Nanobody against a Halobacteriovorax response regulatory domain: replacement trials

The target is a response regulatory domain-containing protein from unclassified Halobacteriovorax; the sequence used may be one domain of it.

Target sequence: MKFSGKMVLVVDDDERFIRLMKLYLEELDLIVESCESLKETYEVLDTYSPDLVLLDLNMTNEFGGEFLVLRNENKKLKKIPVCICSANQDYMIAKTVIDLGVNDYIVKPVEKDLLLKKVSKILKRSEV

Starting nanobody, with residues numbered sequentially along the chain: QVQLVESGGGLVQAGGSLRLSCAASGRSFIIYLSGWFRQAPGKEREFVAAIIVRVGSTYYADSVKGRFTISRDNAKNTVYLQMNSLKPEDTAVYYCAAYVRDLDTPSPRSRLYWGQGTQVTVSS

All structures and binding outcomes on this page are computed, not measured, so experiments could give a different picture.

Trial 1 is Val55→Leu, in CDR2 of the binder. The starting complex is not modelled with any certainty, so Val55 has no dependable contact to describe. Mutant Val55→Leu; the target binding is predicted to be enhanced, and Leu55 enters the parent sequence. The new side chain rests against target residues Glu66 and Val69, on a helix. Leucine's extra length probably gives it more greasy surface to offer Val69.

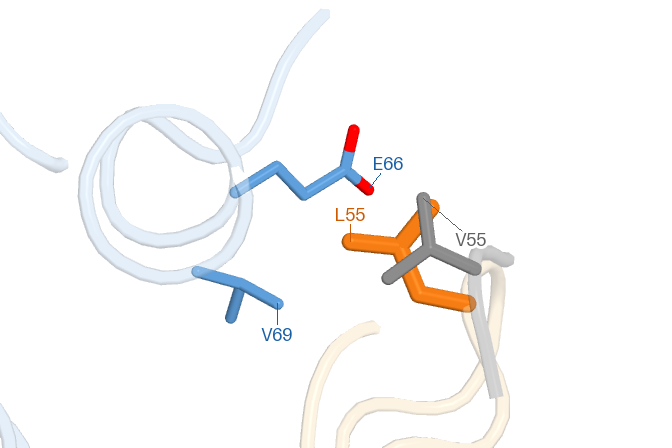
Val55→Leu beside target residues Glu66 and Val69, with the old side chain in gray, the new one in orange and the target in blue. Here and below, any dashes link polar atoms that lie close in one sampled model; the text goes by what most predictions agree on, which may be fewer bonds.

Trial 2 is Tyr99→Thr/Ser110→Thr, both in CDR3. In the parent sequence, Tyr99 lies against the target's Phe63, Asp90 and Ile93, while the backbone of Ser110 hydrogen-bonds to Asn58. Computationally, the binder carrying Tyr99→Thr/Ser110→Thr binds far less favorably than the running best, so the parent sequence is unchanged. Neither threonine has a reliably placed contact. Loss of the aromatic ring at 99 is a likely factor, but the pair cannot be split here.

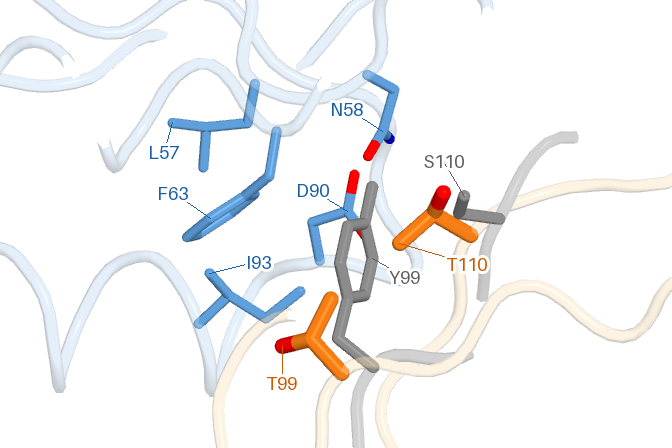
Tyr99→Thr/Ser110→Thr, with target residues Leu57, Asn58, Phe63, Asp90 and Ile93.

Trial 3 is Tyr32→His/Leu112→Phe, in CDR1 and CDR3. Tyr32 touches the target's Glu62 and Phe63, and Leu112 sits against Met92. What Tyr32→His/Leu112→Phe does, basically, is reduce predicted binding, and neither replacement is kept. His32 still meets Phe63 but loses Glu62. Phe112 shifts to Asp90 and Ile93, binder Phe47 gains Thr96, and binder Trp114 lets go of Met92. Histidine is smaller and more polar than tyrosine, which may suit Phe63 less well, though either replacement could be responsible.

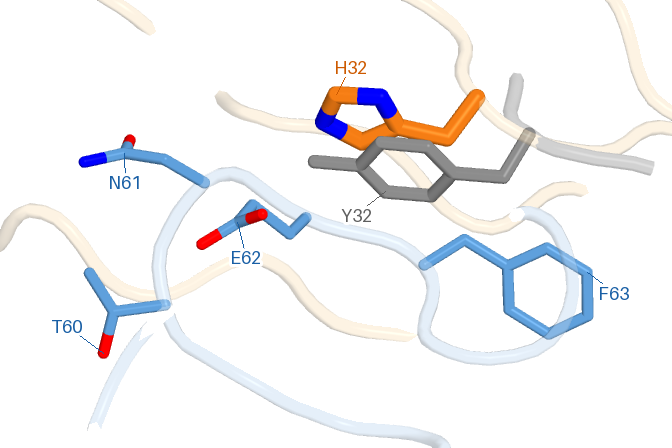
Tyr32→His, with target residues Thr60, Asn61, Glu62 and Phe63.

Trial 4 is Tyr99→Phe/Ser110→Gly, back in CDR3. The old residues are those of trial 2: Tyr99 against Phe63, Asp90 and Ile93, and Ser110 bonded through its backbone to Asn58. Bearing the Tyr99→Phe/Ser110→Gly substitutions, the binder is predicted to bind the target more strongly, and both join the parent sequence. Phe99 contacts Asn58, Phe63 and Ile93, and Gly110 keeps the backbone bond. Elsewhere, binder Ser57 now meets Val69, and Pro108 forms a backbone-to-backbone hydrogen bond with Asn61. Dropping tyrosine's hydroxyl may suit the nonpolar Phe63 and Ile93, but the share owed to each replacement is unknown.

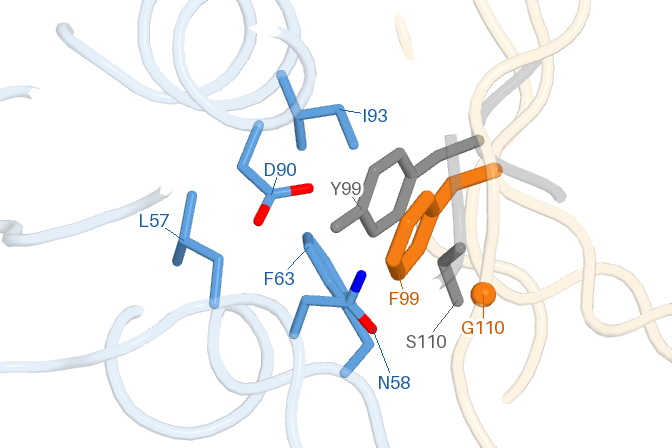
Tyr99→Phe/Ser110→Gly, with target residues Leu57, Asn58, Phe63, Asp90 and Ile93.

Trial 5 is Tyr32→Arg/Pro108→Leu, in CDR1 and CDR3. Tyr32 covers part of Glu62 and Phe63; Pro108 touches Thr60 and holds its backbone bond to Asn61. Mutant Tyr32→Arg/Pro108→Leu; the target binding is predicted to be greatly diminished, and the parent sequence stands. The model no longer places either residue dependably. Arginine could in principle attract Glu62, but it lacks the aromatic ring that faces Phe63, which may matter more. The leucine may be equally to blame.

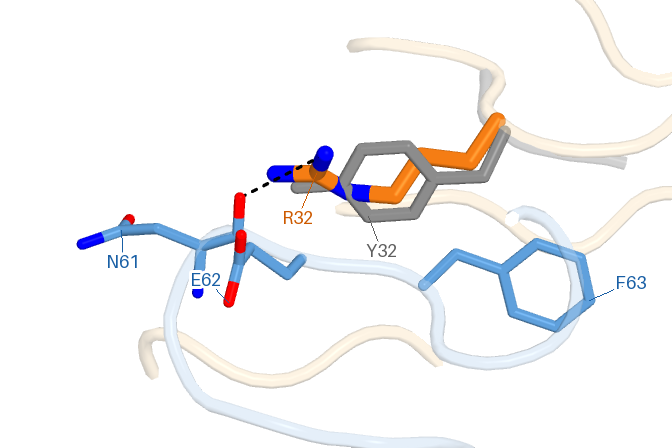
Tyr32→Arg, with target residues Asn61, Glu62 and Phe63.

Trial 6 is Phe99→Leu/Leu112→Val, two CDR3 replacements. Phe99 spans Asn58, Phe63 and Ile93, and Leu112 lies on Met92 and Ile93. Computationally, the binder carrying Phe99→Leu/Leu112→Val binds unfavorably compared with the running best, and is set aside. Leu99 reaches only Phe63, while Val112 touches Asp90 and Ile93. Binder Trp114 gains a hydrogen bond to Asp90, but Ser57 loses Val69. Both new side chains are smaller, so thinner nonpolar cover is a reasonable guess for the pair.

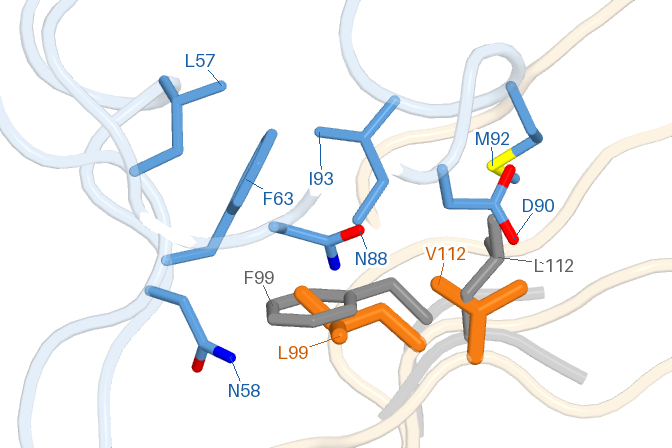
Phe99→Leu/Leu112→Val, with target residues Leu57, Asn58, Phe63, Asn88, Asp90, Met92 and Ile93.

Trial 7 is Ala50→Val, in CDR2. Ala50 makes only a marginal contact with the target's Thr96. What Ala50→Val does, basically, is leave predicted binding about as it was, so Ala50 remains in the parent sequence. Val50 does meet Thr96 more fully, yet binder Ile52 loses Phe63. The gain and the loss may simply offset each other.

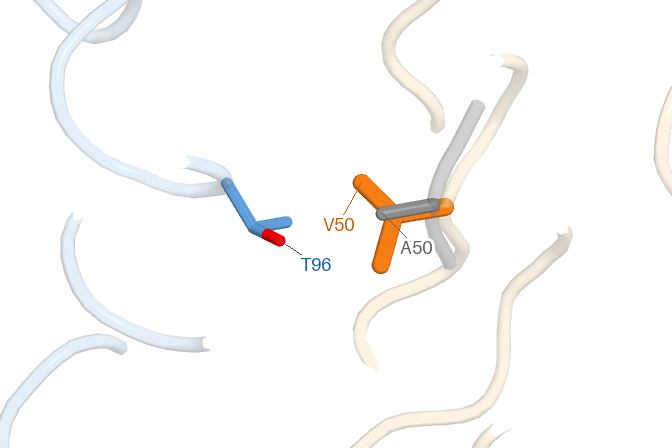
Ala50→Val beside target residue Thr96.

Trial 8 is Arg101→Thr/Gly110→Lys, in CDR3. Arg101 hydrogen-bonds to the target's Asn61, and the backbone of Gly110 to Asn58. Bearing the Arg101→Thr/Gly110→Lys substitutions, the binder is predicted to bind the target much less strongly, and the parent sequence is retained. Both contacts vanish from any dependable model. Threonine is shorter than arginine and lysine far bulkier than glycine, so either change could be the cause.

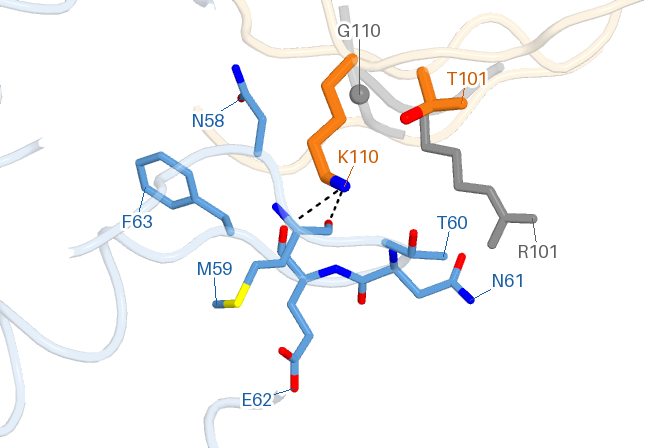
Arg101→Thr/Gly110→Lys, with target residues Asn58, Met59, Thr60, Asn61, Glu62 and Phe63.

Trial 9 is Leu55→Asp/Pro108→Asn, in CDR2 and CDR3. Leu55 rests on Glu66 and Val69; Pro108 touches Thr60 and bonds to Asn61, backbone to backbone. Mutant Leu55→Asp/Pro108→Asn; the target binding is predicted to be greatly diminished, and neither replacement is carried forward. No contact survives with confidence at either position. Asp55 would bring a negative charge toward Glu66, a plausible source of repulsion, though the asparagine's part is not separated.

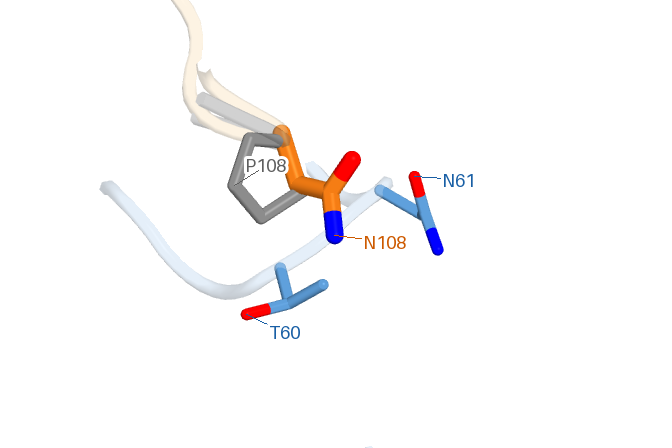
Pro108→Asn, with target residues Thr60 and Asn61.

Trial 10 is Tyr59→Gly/Arg101→Ile, in CDR2 and CDR3. Tyr59 lies over the target's Val69 and Leu100, and Arg101 hydrogen-bonds to Asn61. Computationally, the binder carrying Tyr59→Gly/Arg101→Ile binds far less favorably than the running best, which stays as it is. Neither new residue has a trustworthy contact. Glycine has no side chain to cover Val69 and Leu100, and isoleucine's cannot hydrogen-bond to Asn61; the two losses are not told apart.

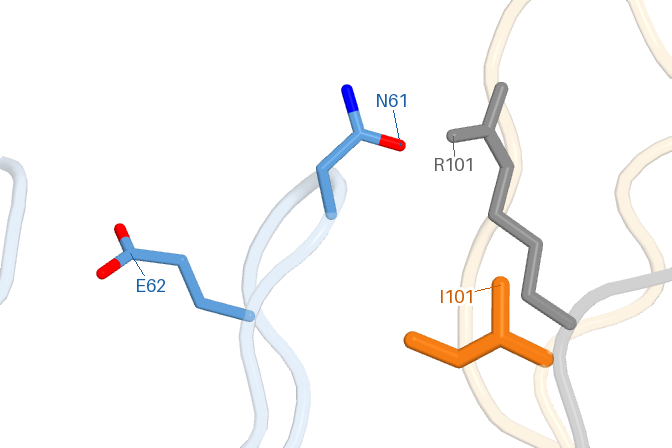
Arg101→Ile, with target residues Asn61 and Glu62.

Trial 11 is Ser28→Gly/Gly110→Ser, in CDR1 and CDR3. Ser28 has no steady contact with the target, while Gly110 bonds to Asn58 through its backbone. What Ser28→Gly/Gly110→Ser does, basically, is reduce predicted binding, so the parent sequence keeps Ser28 and Gly110. Ser110 preserves the bond to Asn58, and Gly28 is as detached as its predecessor. The visible loss is the backbone bond between binder Pro108 and Asn61; the contacts do not show which replacement causes it.

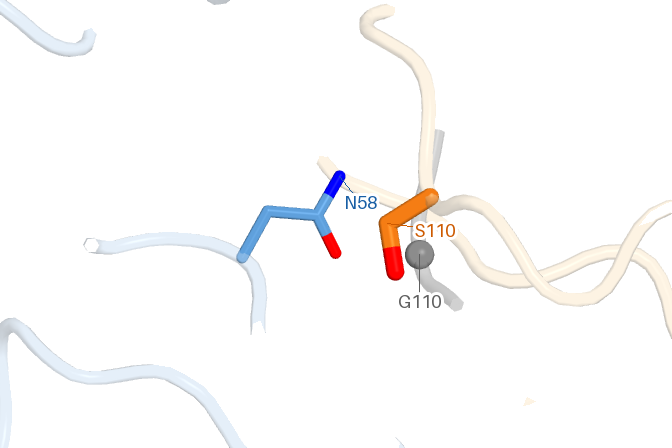
Gly110→Ser beside target residue Asn58.

Trial 12 is Tyr32→Val/Phe99→Tyr, in CDR1 and CDR3. Tyr32 touches Glu62 and Phe63, and Phe99 touches Asn58, Phe63 and Ile93. Bearing the Tyr32→Val/Phe99→Tyr substitutions, the binder is predicted to bind the target less strongly, and both are dropped. Val32 keeps only Phe63. Tyr99 retains its neighbors and adds a hydrogen bond to Asn58, but Arg101 loses Asn61 and Pro108 loses Thr60. The smaller, nonaromatic valine may weaken the CDR1 contact, although the tyrosine could also contribute.

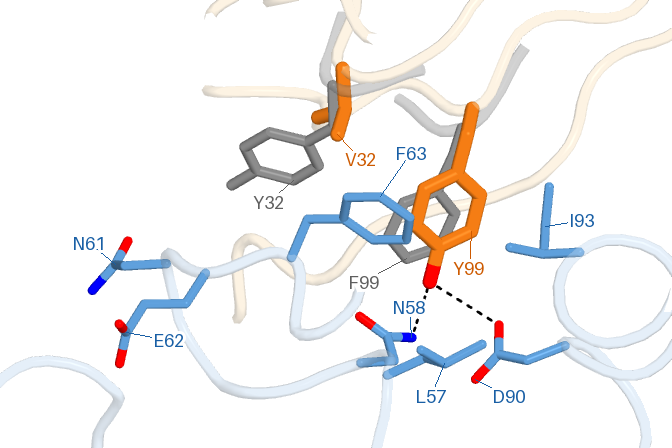
Tyr32→Val/Phe99→Tyr, with target residues Leu57, Asn58, Asn61, Glu62, Phe63, Asp90 and Ile93.

Trial 13 is Arg111→Gln, in CDR3. Arg111 has no steady contact with the target. Mutant Arg111→Gln; the target binding is predicted to be essentially preserved, and Arg111 stays in the parent sequence. Gln111 makes no steady contact either, which fits a side chain that contributes little at this interface.

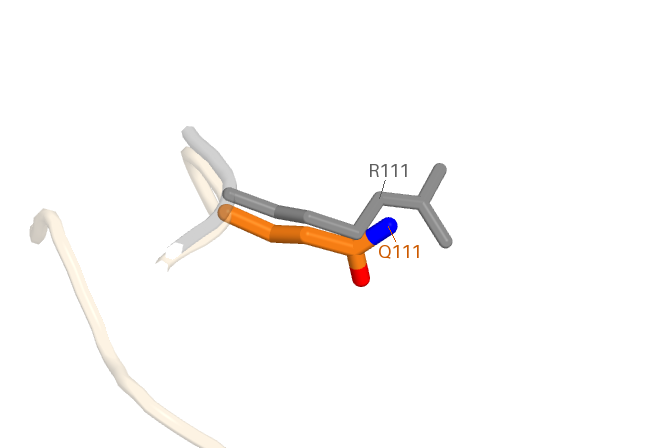
Arg111→Gln, with no target residue close enough to be drawn.

Trial 14 is Phe99→Thr alone. Phe99 still sits against Asn58, Phe63 and Ile93. Computationally, the binder carrying Phe99→Thr binds far less favorably than the running best, and Phe99 is kept. Thr99 barely reaches Ile93, and a new contact between binder Leu112 and Gln89 does not make up for it. A small, partly polar side chain probably cannot replace the broad nonpolar surface of phenylalanine here.

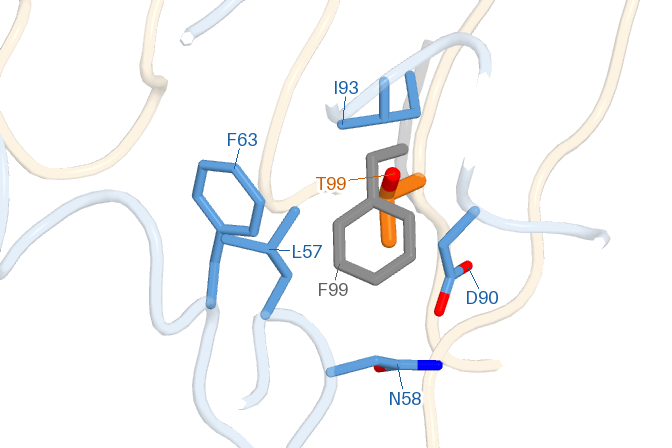
Phe99→Thr, with target residues Leu57, Asn58, Phe63, Asp90 and Ile93.

Trial 15 is Arg54→Gln, in CDR2. Arg54 lies along the target's Glu66 and forms a salt bridge with it. What Arg54→Gln does, basically, is reduce predicted binding, so Arg54 remains. Gln54 still touches Glu66, but the salt bridge is gone. Glutamine is uncharged, and losing the charge pairing is the likely reason.

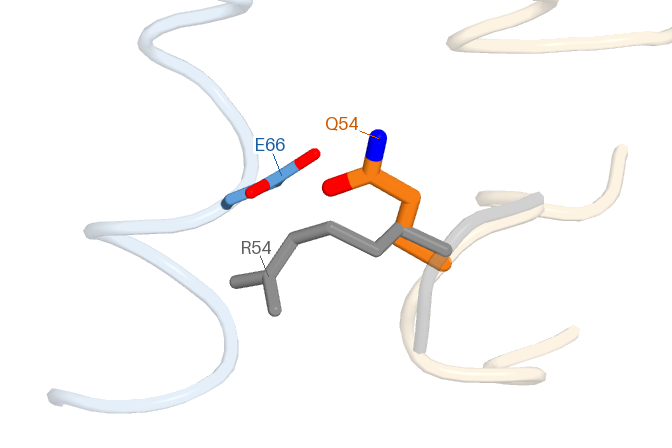
Arg54→Gln beside target residue Glu66.

Trial 16 is Ile31→Thr/Tyr59→Val, in CDR1 and CDR2. Ile31 has no steady contact with the target; Tyr59 covers Val69 and Leu100. Bearing the Ile31→Thr/Tyr59→Val substitutions, the binder is predicted to bind the target more strongly, and both enter the parent sequence. Thr31 remains without a steady contact. Val59 keeps Leu100 but gives up Val69, while binder Leu55 gains Leu70. The smaller valine may leave room for that shift, but the contacts do not settle how the credit divides.

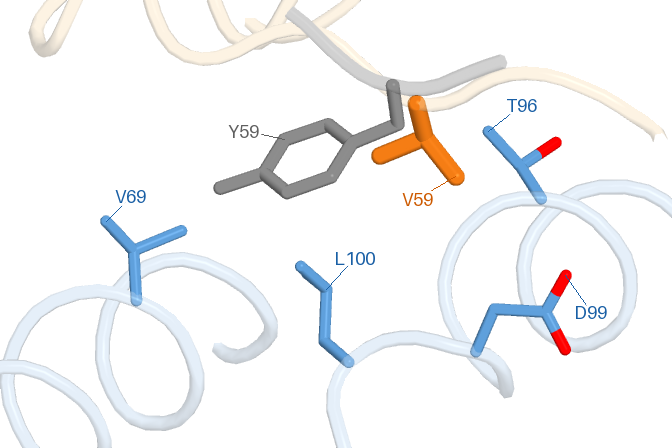
Tyr59→Val, with target residues Val69, Thr96, Asp99 and Leu100.

Trial 17 is Ala50→Val again, now with Thr31 and Val59 in the parent sequence. Ala50 again has only a slight contact with Thr96. Mutant Ala50→Val; the target binding is predicted to be enhanced this time, and Val50 is carried forward. It meets Thr96 more fully, and binder Leu33 trades Thr96 for Ile93. Unlike in trial 7, Ile52 keeps Phe63, which may be why the larger side chain now pays off.

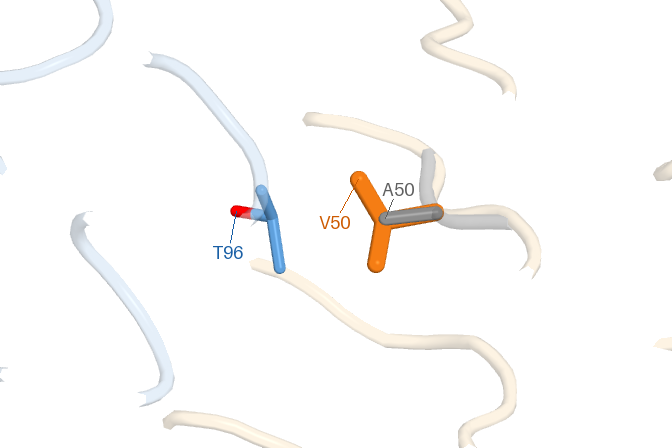
Ala50→Val beside target residue Thr96, in the later parent sequence.

The sequence from trial 17 is the overall best, with predicted binding far better than the start. It combines Ile31→Thr, Ala50→Val, Val55→Leu, Tyr59→Val, Tyr99→Phe and Ser110→Gly.

Final sequence: QVQLVESGGGLVQAGGSLRLSCAASGRSFITYLSGWFRQAPGKEREFVAVIIVRLGSTVYADSVKGRFTISRDNAKNTVYLQMNSLKPEDTAVYYCAAFVRDLDTPSPRGRLYWGQGTQVTVSS

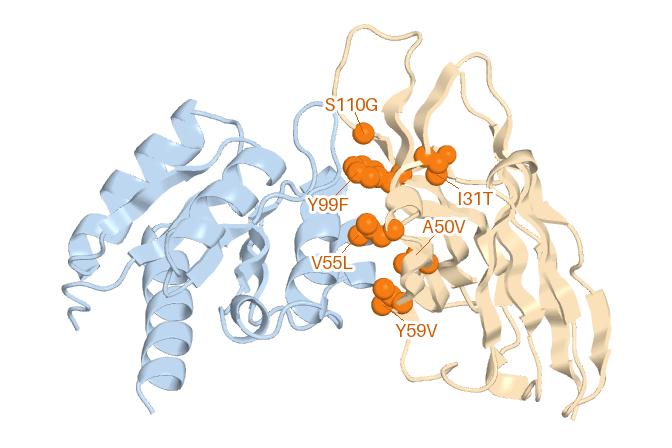
The whole final complex, with the target pale blue, the binder pale orange and the side chains that differ from the start shown as orange spheres.

Taken together, the predictions favor a nonpolar CDR2 and CDR3 surface framed by a few polar and charged contacts. Position 99 wants a large aromatic side chain against Phe63 and Ile93: phenylalanine is in the best design, and threonine alone costs a great deal. Position 55 favors leucine over valine beside Val69 and Leu70, and an acid there, near Glu66, looks unwise. Position 54 wants a positive charge for Glu66. Position 50 favors valine against Thr96, but only in the later sequence, so its benefit depends on its surroundings.

Other lessons are less certain because the replacements came in pairs. Tyr32 looks worth keeping near Glu62 and Phe63, since histidine, arginine and valine all appear in weaker designs. Arg101, which bonds to Asn61, and Pro108, which touches Thr60, also look worth keeping. Gly110 appears in the best design, while lysine there belongs to a pair that fails badly in the predictions. At 59, valine is acceptable against Leu100, and glycine is a poor prospect.

Two features are untested. Arg109 pairs with Asp13 and is modelled reaching the backbone of Asn58, so its positive charge seems worth preserving. Binder Asp62 lies near the target's Asp99, a meeting of like charges that may be a weakness. Above all, the predictions advise against small polar side chains at 99 and added negative charge near Glu66.